The target is a protein from Clostridiaceae annotated as 50S ribosomal protein L7, possibly a single domain of it. The site of interest combines a short strand, neighbouring helices and the C-terminal tail.

Target sequence: MSRFLSFLGITRKSGNAVLGYNKNEETLRTGRLHLLIVSKDAAQNTKEKFVKLAGEAGVPLIEDFTPYELGQALGMDEIAVVGIKDAKMAAKLLSIAGQGQENNK

The binder is a 118-residue nanobody, which starts as: EVQLVESGGGVVQPGGSLRLSCAASGFTISSYLMYWYRQAAGIERELIATIKRDGSTYYVDSVKGRFTISRDNSENTMYLQMNSLRAEDTGLYYCARVDNGGVVKFYWGQGTLVTVSS

Predicted structure:
Amino acid sequence: MSRFLSFLGITRKSGNAVLGYNKNEETLRTGRLHLLIVSKDAAQNTKEKFVKLAGEAGVPLIEDFTPYELGQALGMDEIAVVGIKDAKMAAKLLSIAGQGQENNK
Amino acid sequence: EVQLVESGGGVVQPGGSLRLSCAASGFTISSYLMYWYRQAAGIERELIATIKRDGSTYYVDSVKGRFTISRDNSENTMYLQMNSLRAEDTGLYYCARVDNGGVVKFYWGQGTLVTVSS
Repeated sequence: MSRFLSFLGITRKSGNAVLGYNKNEETLRTGRLHLLIVSKDAAQNTKEKFVKLAGEAGVPLIEDFTPYELGQALGMDEIAVVGIKDAKMAAKLLSIAGQGQENNK
Repeated sequence: EVQLVESGGGVVQPGGSLRLSCAASGFTISSYLMYWYRQAAGIERELIATIKRDGSTYYVDSVKGRFTISRDNSENTMYLQMNSLRAEDTGLYYCARVDNGGVVKFYWGQGTLVTVSS
């Protein structure tokens, strides 16, 4: 399991993960999310919806992982949308996602 | 074109201070989530500090209390004030823009070298 998915599991154990489409839509509108993860294999309308909502809220969005991979990390079967409501944990996940990315030197 | 240019690195003794600058062009710095990362030799690039659009900040434990991230919107420039520097702070320091409100994408500067030498 990747470092990202391993740390994602910690966010659930500490009560800082928001699970599923409806809860994340609600929580995003209150300004309490610091990071969204939407599965790359989520339905297109789900991806488009959350890209729009994250943009309006100024919340970073990671589009990656299968619903199965996210589910396994969180102790669930499958899940397509996960939000992080703790700023420190969101920053850690973003740090992991930023490792190895290069645009130029 | 989006550009980030770091400056202010140099050689400093342990306990010393440096202020790094990240001059931004092609975008308004206060409209984005901005980061400082560092990379020691042989190690992956690691996050050290974040400033959000609303000005709120986050620091990793290894720099908390010693480093301060800030920005000057009139100069379109982000800063990292580094105090009480230690040998383990030696590395190449990068600023990064992270797109907020869409799929995460990083835009990186070229880096500025900080050497803490006893």

All structures and binding effects described here are computed, not measured. Numbering runs sequentially along each chain and does not follow an antibody scheme. At each step, a script makes substitutions in the best binder so far, called the reference. The first reference is the starting design, which cannot be placed reliably on the target.

## Step 1: Asp99Leu and Val104Pro

Asp99Leu and Val104Pro, both in the CDR3 loop, are together predicted to impair binding. One removes a charge and the other constrains the backbone, but with neither design reliably docked, contacts cannot explain the result.

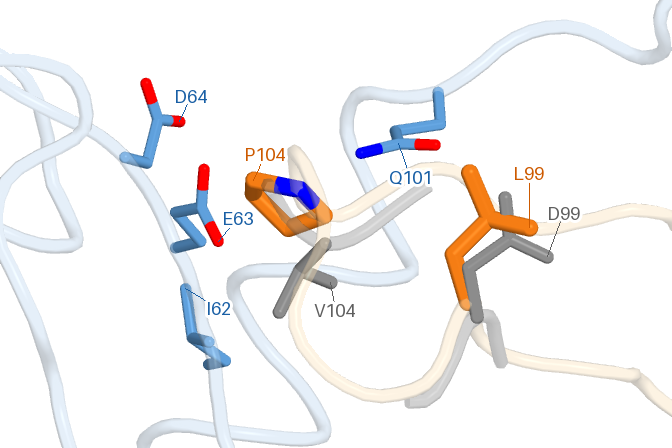
Asp99Leu and Val104Pro near target Ile62, Glu63 and Gln101, with the old binder overlaid on the new pose, old side chains gray, new ones orange and target residues blue. Each close-up shows one of several predicted models, with close polar atoms joined by dashes; the text counts only contacts that most of the models share.

## Step 2: Leu33Met and Asn100Phe

With Leu33Met in CDR1 and Asn100Phe in CDR3, predicted binding is essentially unchanged. Both new side chains rest against target Pro60, but these nonpolar contacts bring no clear advantage, and the reference stays.

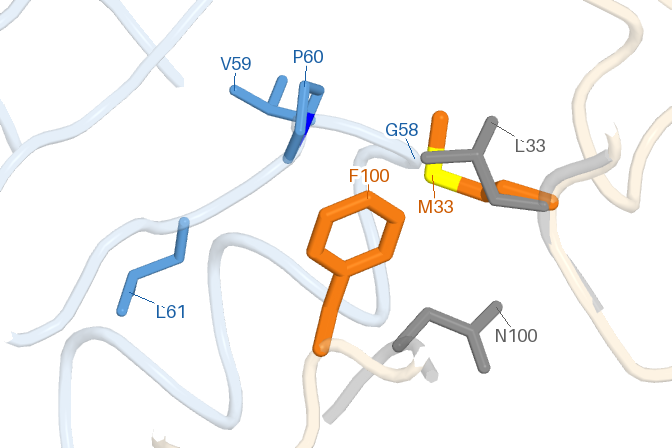
Leu33Met and Asn100Phe near target Val59, Pro60 and Leu61, with the old binder overlaid on the new pose.

## Step 3: Gly101Tyr

Gly101Tyr performs about as well as the reference in silico. A flexible CDR3 position gains a large aromatic ring, yet the pose remains uncertain and the substitution is dropped.

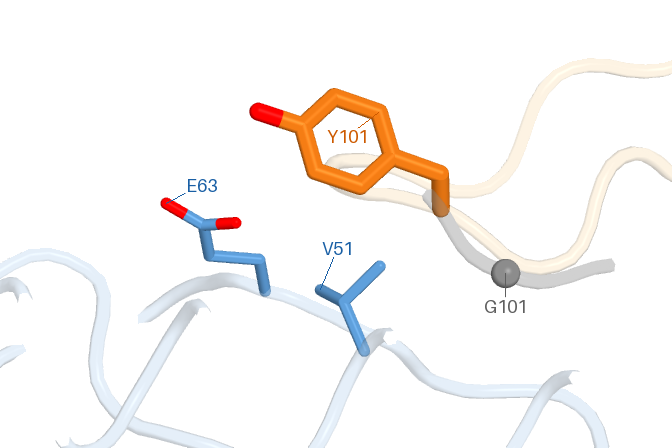
Gly101Tyr near target Val51 and Glu63, with the old binder overlaid on the new pose.

## Step 4: Phe106Ile and Tyr107Gly

The predicted effect of Phe106Ile with Tyr107Gly is negative. The end of CDR3 loses its aromatic rings, though without a dependable pose their role is unclear.

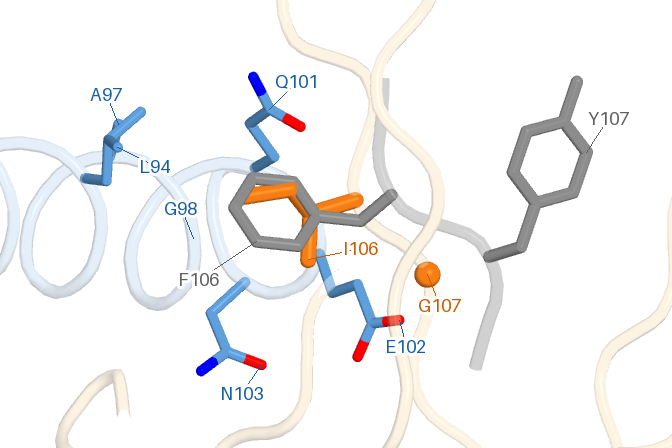
Phe106Ile and Tyr107Gly beside target Leu94, Ala97, Gly98 and Gln101.

## Step 5: Tyr35Arg and Val104Leu

Combining Tyr35Arg and Val104Leu is predicted to diminish binding. CDR1 gains a positive charge and CDR3 a bulkier aliphatic group, but the placement is too uncertain to blame either.

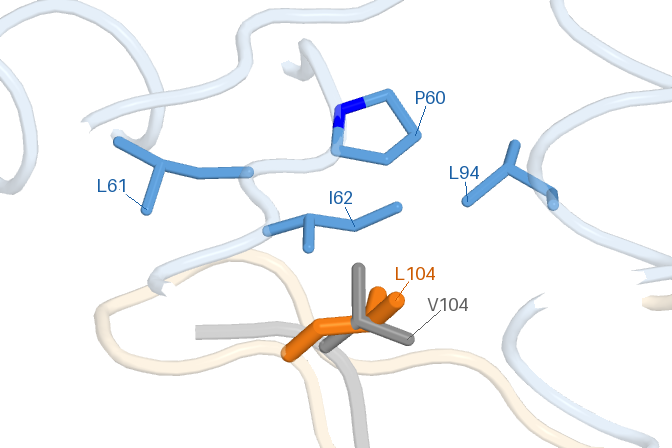
Val104Leu among target Pro60, Leu61, Ile62 and Leu94.

## Step 6: Arg53Ser and Phe106Tyr

The pair Arg53Ser and Phe106Tyr underperforms in silico. It removes a charge from CDR2 and adds a hydroxyl to CDR3, again with no trustworthy contacts to interpret. The starting design remains the reference.

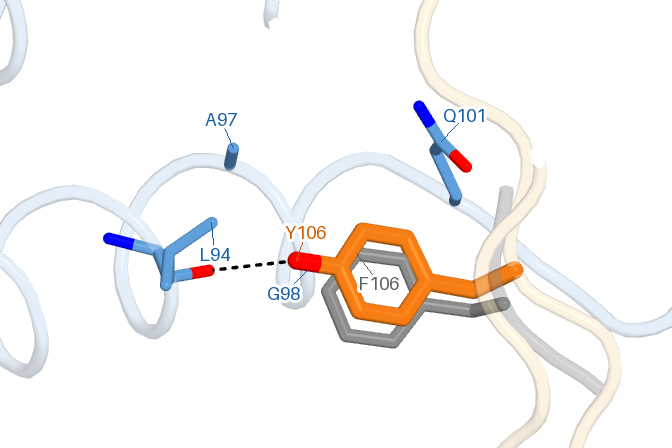
Phe106Tyr beside target Leu94, Ala97, Gly98 and Gln101.

## Step 7: Lys52Leu

Lys52Leu, in CDR2, is predicted to boost binding greatly. The binder now has a well-defined pose, with Leu52 against Ala87 on a target helix. Alanine offers a small nonpolar surface and nothing to balance a charge, so lysine was probably costly to bury there. Leu52 is carried forward.

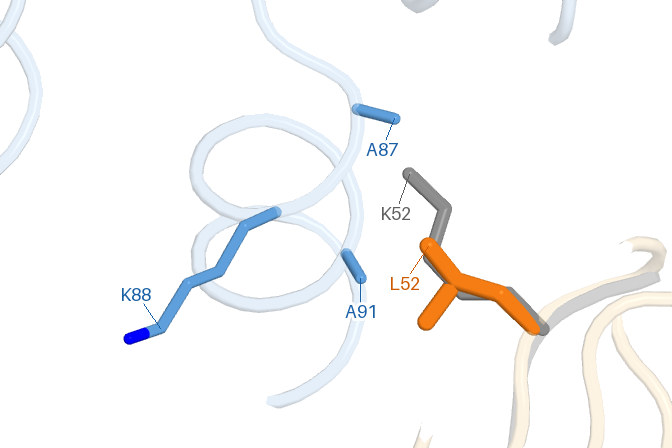
Lys52Leu near target Ala87, Lys88 and Ala91, with the old binder overlaid on the new pose.

## Step 8: Tyr58Met and Val103Ile

With Tyr58Met in CDR2 and Val103Ile in CDR3, the modelled interface improves. Each position keeps its partner, target Lys88 for 58 and target Val51 for 103, and binder Leu52 now also reaches that lysine. A flexible methionine may follow the lysine's hydrocarbon stem better, or the larger isoleucine may fit more snugly. Their contributions cannot be separated, and both join the reference.

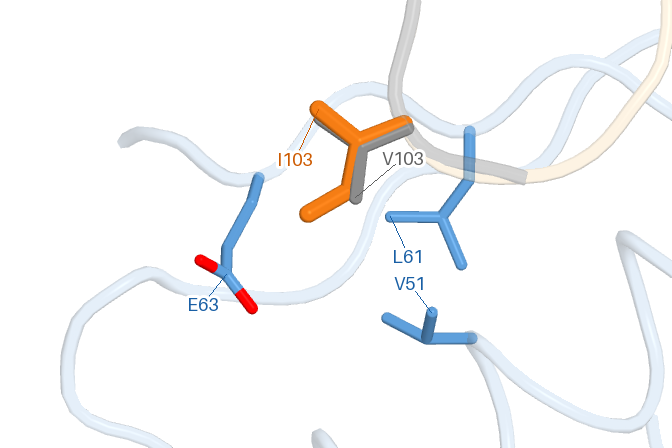
Val103Ile near target Val51, Leu61 and Glu63.

## Step 9: Asn100Leu and Phe106Trp

Asn100Leu plus Phe106Trp is predicted to impair binding. Binder Asn100 makes a backbone-to-backbone hydrogen bond with target Val59, which leucine exchanges for contact with target Pro60. The larger ring at 106 keeps target Gly98 and Gln101 but shifts from Ala97 to Leu94. Either change could be responsible.

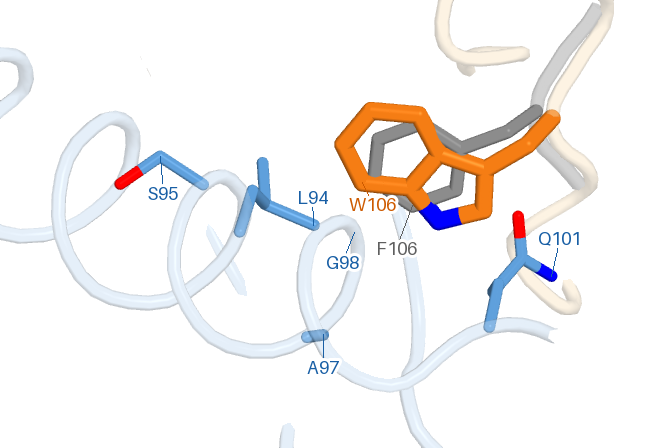
Phe106Trp beside target Leu94, Ala97, Gly98 and Gln101.

## Step 10: Asn100Ile

On its own, Asn100Ile has a negative predicted effect. Position 100 again gives up its bond to target Val59 and leans on Pro60. Binder Gly101 takes over the backbone bond, and binder Tyr94 meets target Asn103, but this rearrangement apparently does not compensate.

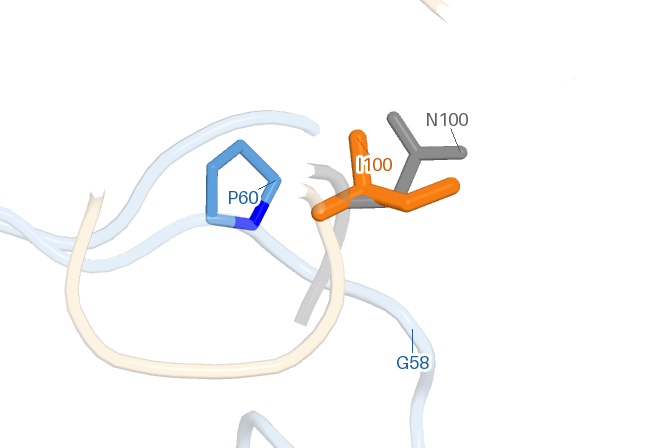
Asn100Ile next to target Gly58 and Pro60.

## Step 11: Leu52Glu and Asn100Leu

Under Leu52Glu and Asn100Leu, the modelled interface deteriorates sharply. Leu52 covered target Ala87, Lys88 and Ala91, whereas glutamate finds no lasting partner despite the nearby lysine. Binder Leu33 loses target Ala91, and binder Tyr35 loses its hold on target Ala91 and Ser95. Leu100 trades the backbone bond for target Pro60 and Leu94. A charge at 52 plausibly loosens the grip on the helix, though its effect is not isolated here.

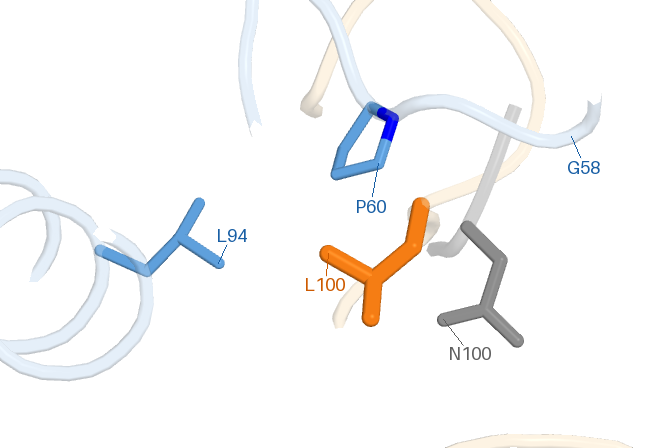
Asn100Leu with target Gly58, Pro60 and Leu94.

## Step 12: Asn100His

Asn100His underperforms the reference in silico. Histidine also settles on target Pro60 and loses the bond to Val59, while binder Trp108 gains target Asn104. Since histidine is polar, polarity alone seems insufficient. Asparagine may favor a loop shape that presents the backbone to the target.

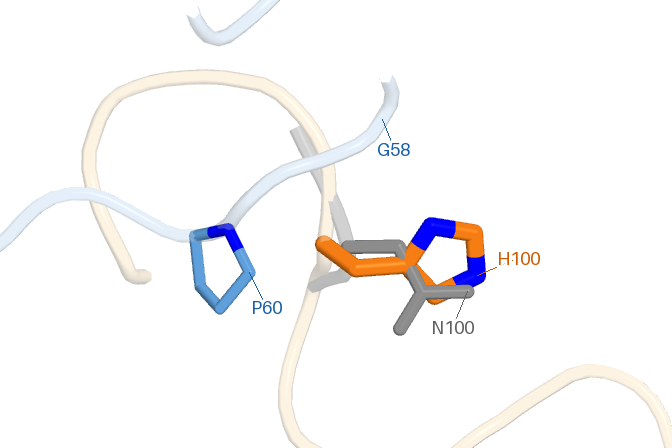
Asn100His next to target Gly58 and Pro60.

## Step 13: Leu33Thr and Asn100Leu

Together, Leu33Thr and Asn100Leu are predicted to diminish binding severely. Leu33 sat against target Ala91, which the shorter, more polar threonine only grazes. Leu100 lacks the backbone bond and merely brushes target Gly58 and Pro60. Weakening the helix and strand contacts at once may explain the size of the loss.

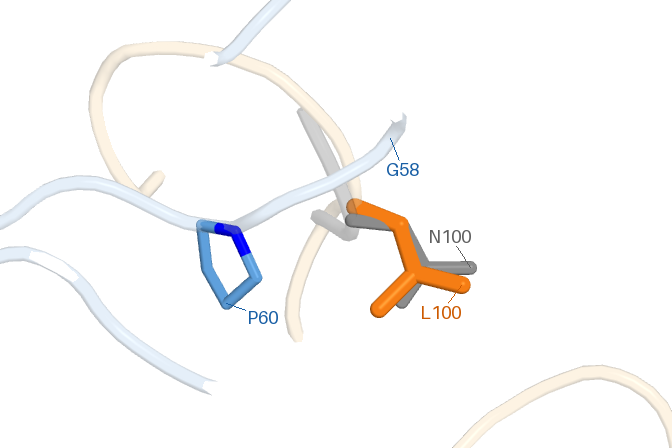
Asn100Leu near target Gly58 and Pro60.

## Step 14: Tyr35Met and Leu52Met

The predicted effect of Tyr35Met with Leu52Met is positive. Tyr35 hydrogen-bonded to the backbone of target Ala91 and lay against Leu94 and Ser95, and Met35 keeps only the Ser95 contact. Met52 has the same partners as the leucine it replaces.

Nearby, binder Leu33 picks up target Leu94 as binder Val98 releases it, binder Leu47 meets target Gln99, and binder Thr50 hydrogen-bonds to target Ser95. A slimmer residue at 35 may let the helix settle against these neighbours. Both methionines enter the reference.

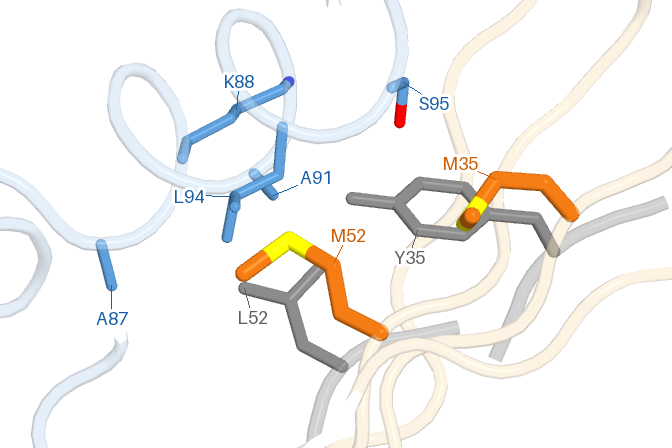
Tyr35Met and Leu52Met along target Ala87, Lys88, Ala91, Leu94 and Ser95.

## Step 15: Met35Tyr

The reversion Met35Tyr is predicted to impair binding greatly. Tyrosine recovers its hydrogen bond to target Ala91 and its contact with Leu94. However, binder Leu47 loses both packing and a backbone hydrogen bond with target Gln99, and binder Met58 loses target Ala91. This isolates position 35 and supports methionine there: the ring's local gains appear to cost more elsewhere.

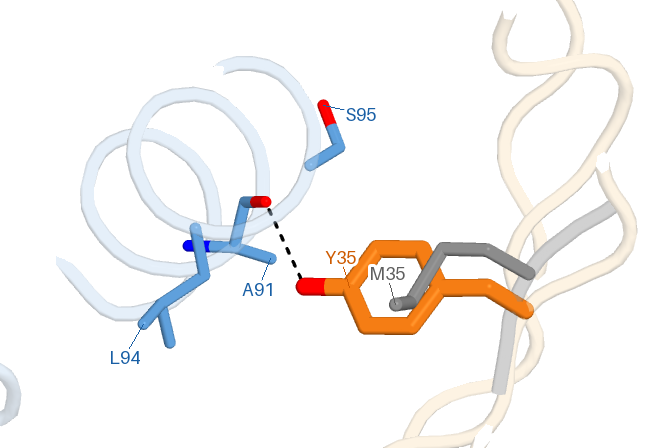
Met35Tyr beside target Ala91, Leu94 and Ser95.

## Step 16: Met58Thr and Asn100Arg

With Met58Thr and Asn100Arg, the modelled interface deteriorates. Met58 spanned target Lys88, Ala91 and Lys92, while threonine, probably too short, holds none of them. Arg100 loses the backbone bond and only skims target Gly58 and Pro60. Binder Leu47 and Thr50 also lose their hydrogen bonds, and neither substitution can be singled out.

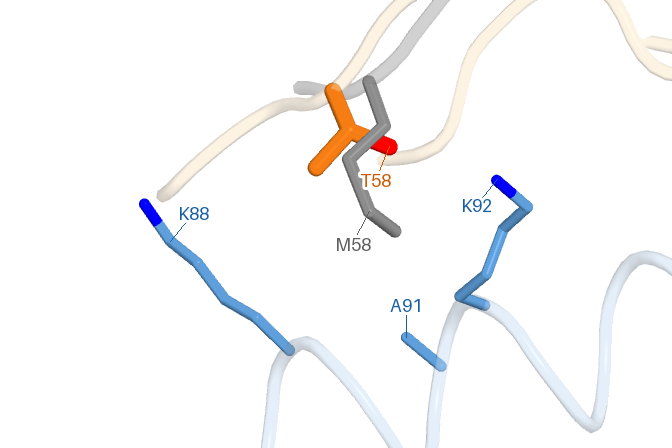
Met58Thr near target Lys88, Ala91 and Lys92.

## Step 17: Asn100Leu

Tested alone, Asn100Leu has a strongly negative predicted effect. Contact with target Pro60 once more replaces the bond to Val59. Farther away, the binder's framework loses the hydrogen bonds from Arg45 to target Gln101 and from Leu47 to target Gln99. This suggests that the shape of CDR3 influences how the whole nanobody sits.

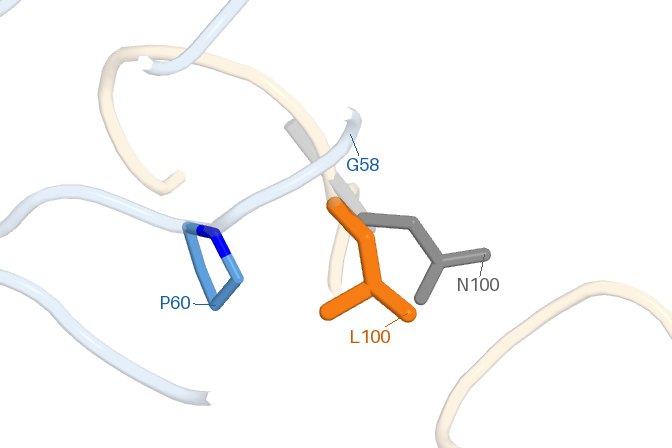
Asn100Leu beside target Gly58 and Pro60.

## Step 18: Asp99Tyr

Asp99Tyr underperforms by a wide margin in silico. The aspartate had only glancing contact with target Pro60, and tyrosine has no stable partner, yet the same framework hydrogen bonds disappear. Direct contacts do not explain this, though Asp99 may help support the loop's conformation.

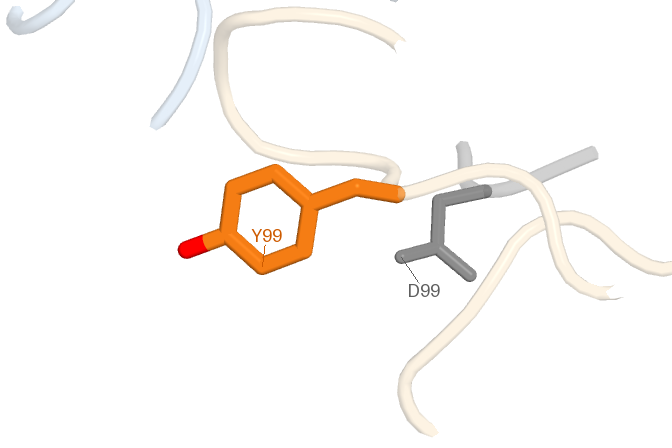
Asp99Tyr, with no target residue close enough to be drawn.

## Step 19: Met52Lys and Met58Leu

Met52Lys with Met58Leu is predicted to diminish binding drastically. Lysine gives up methionine's contacts with target Ala87, Lys88 and Ala91, and Leu58 retains just a faint touch on target Ala91. Binder Leu33 comes away from the helix, and binder Leu47 loses its bond to target Gln99. Both substitutions may contribute, but the result fits steps 7 and 11 in disfavoring a charge at 52.

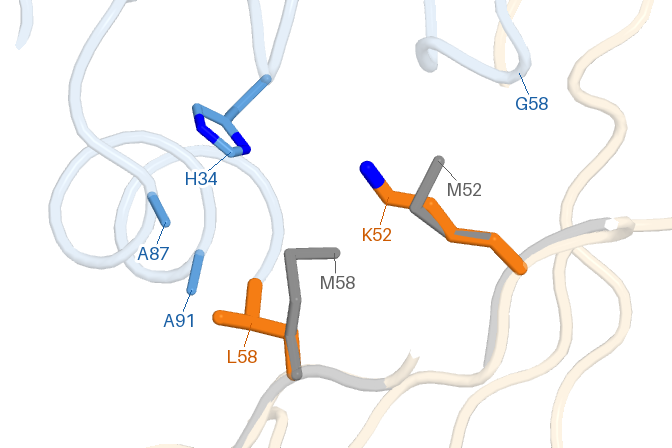
Met52Lys and Met58Leu with target His34, Gly58, Ala87 and Ala91, with the old binder overlaid on the new pose.

## What the target wants

The best design is the reference from step 14: EVQLVESGGGVVQPGGSLRLSCAASGFTISSYLMMWYRQAAGIERELIATIMRDGSTMYVDSVKGRFTISRDNSENTMYLQMNSLRAEDTGLYYCARVDNGGIVKFYWGQGTLVTVSS

It differs from the start by Tyr35Met, Lys52Met, Tyr58Met and Val103Ile, far outperforms it in silico, and has a confidently modelled interface.

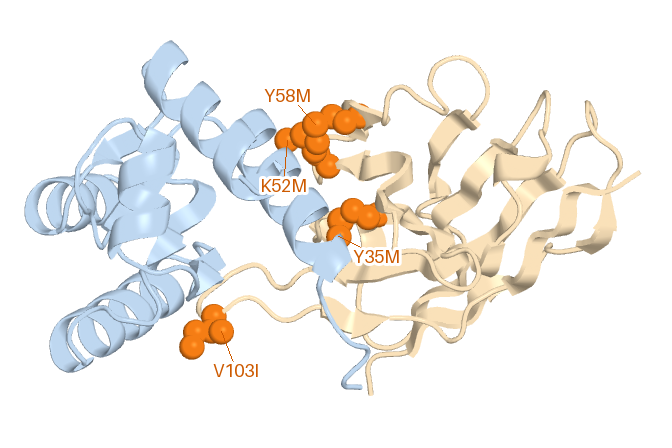
The whole final complex, with the target pale blue, the binder pale orange and the side chains that differ from the start as orange spheres.

Along the target helix from Ala87 to Ser95, the predictions favor uncharged, nonaromatic side chains with enough reach to cover alanines and lysine stems. That means leucine or methionine at binder position 52, methionine at 35 and 58, and leucine at 33, with Thr50 supplying a hydrogen bond to target Ser95. The evidence is cleanest at 52 and 35, which were each changed alone.

At the target strand, the models favor backbone pairing. Binder Asn100, Gly102 and Val104 hydrogen-bond to the main chain at target Val59 and Leu61. Aliphatic side chains complete the fit, with Ile103 on target Val51 and Val104 among target Pro60, Ile62 and Leu94. Toward the target's helix end and tail, the binder's aromatic Tyr37, Phe106 and Trp108 gather around target Gly98, while binder Arg45 and Leu47 add hydrogen bonds that several poorer variants lose.

The predictions argue against a charge at 52, tyrosine at 35 or 99 and, less certainly, a short polar residue at 33 or 58. Most consistently, they favor keeping Asn100: once the pose is established, every variant that replaces it underperforms in silico, whether the replacement is nonpolar, polar or charged.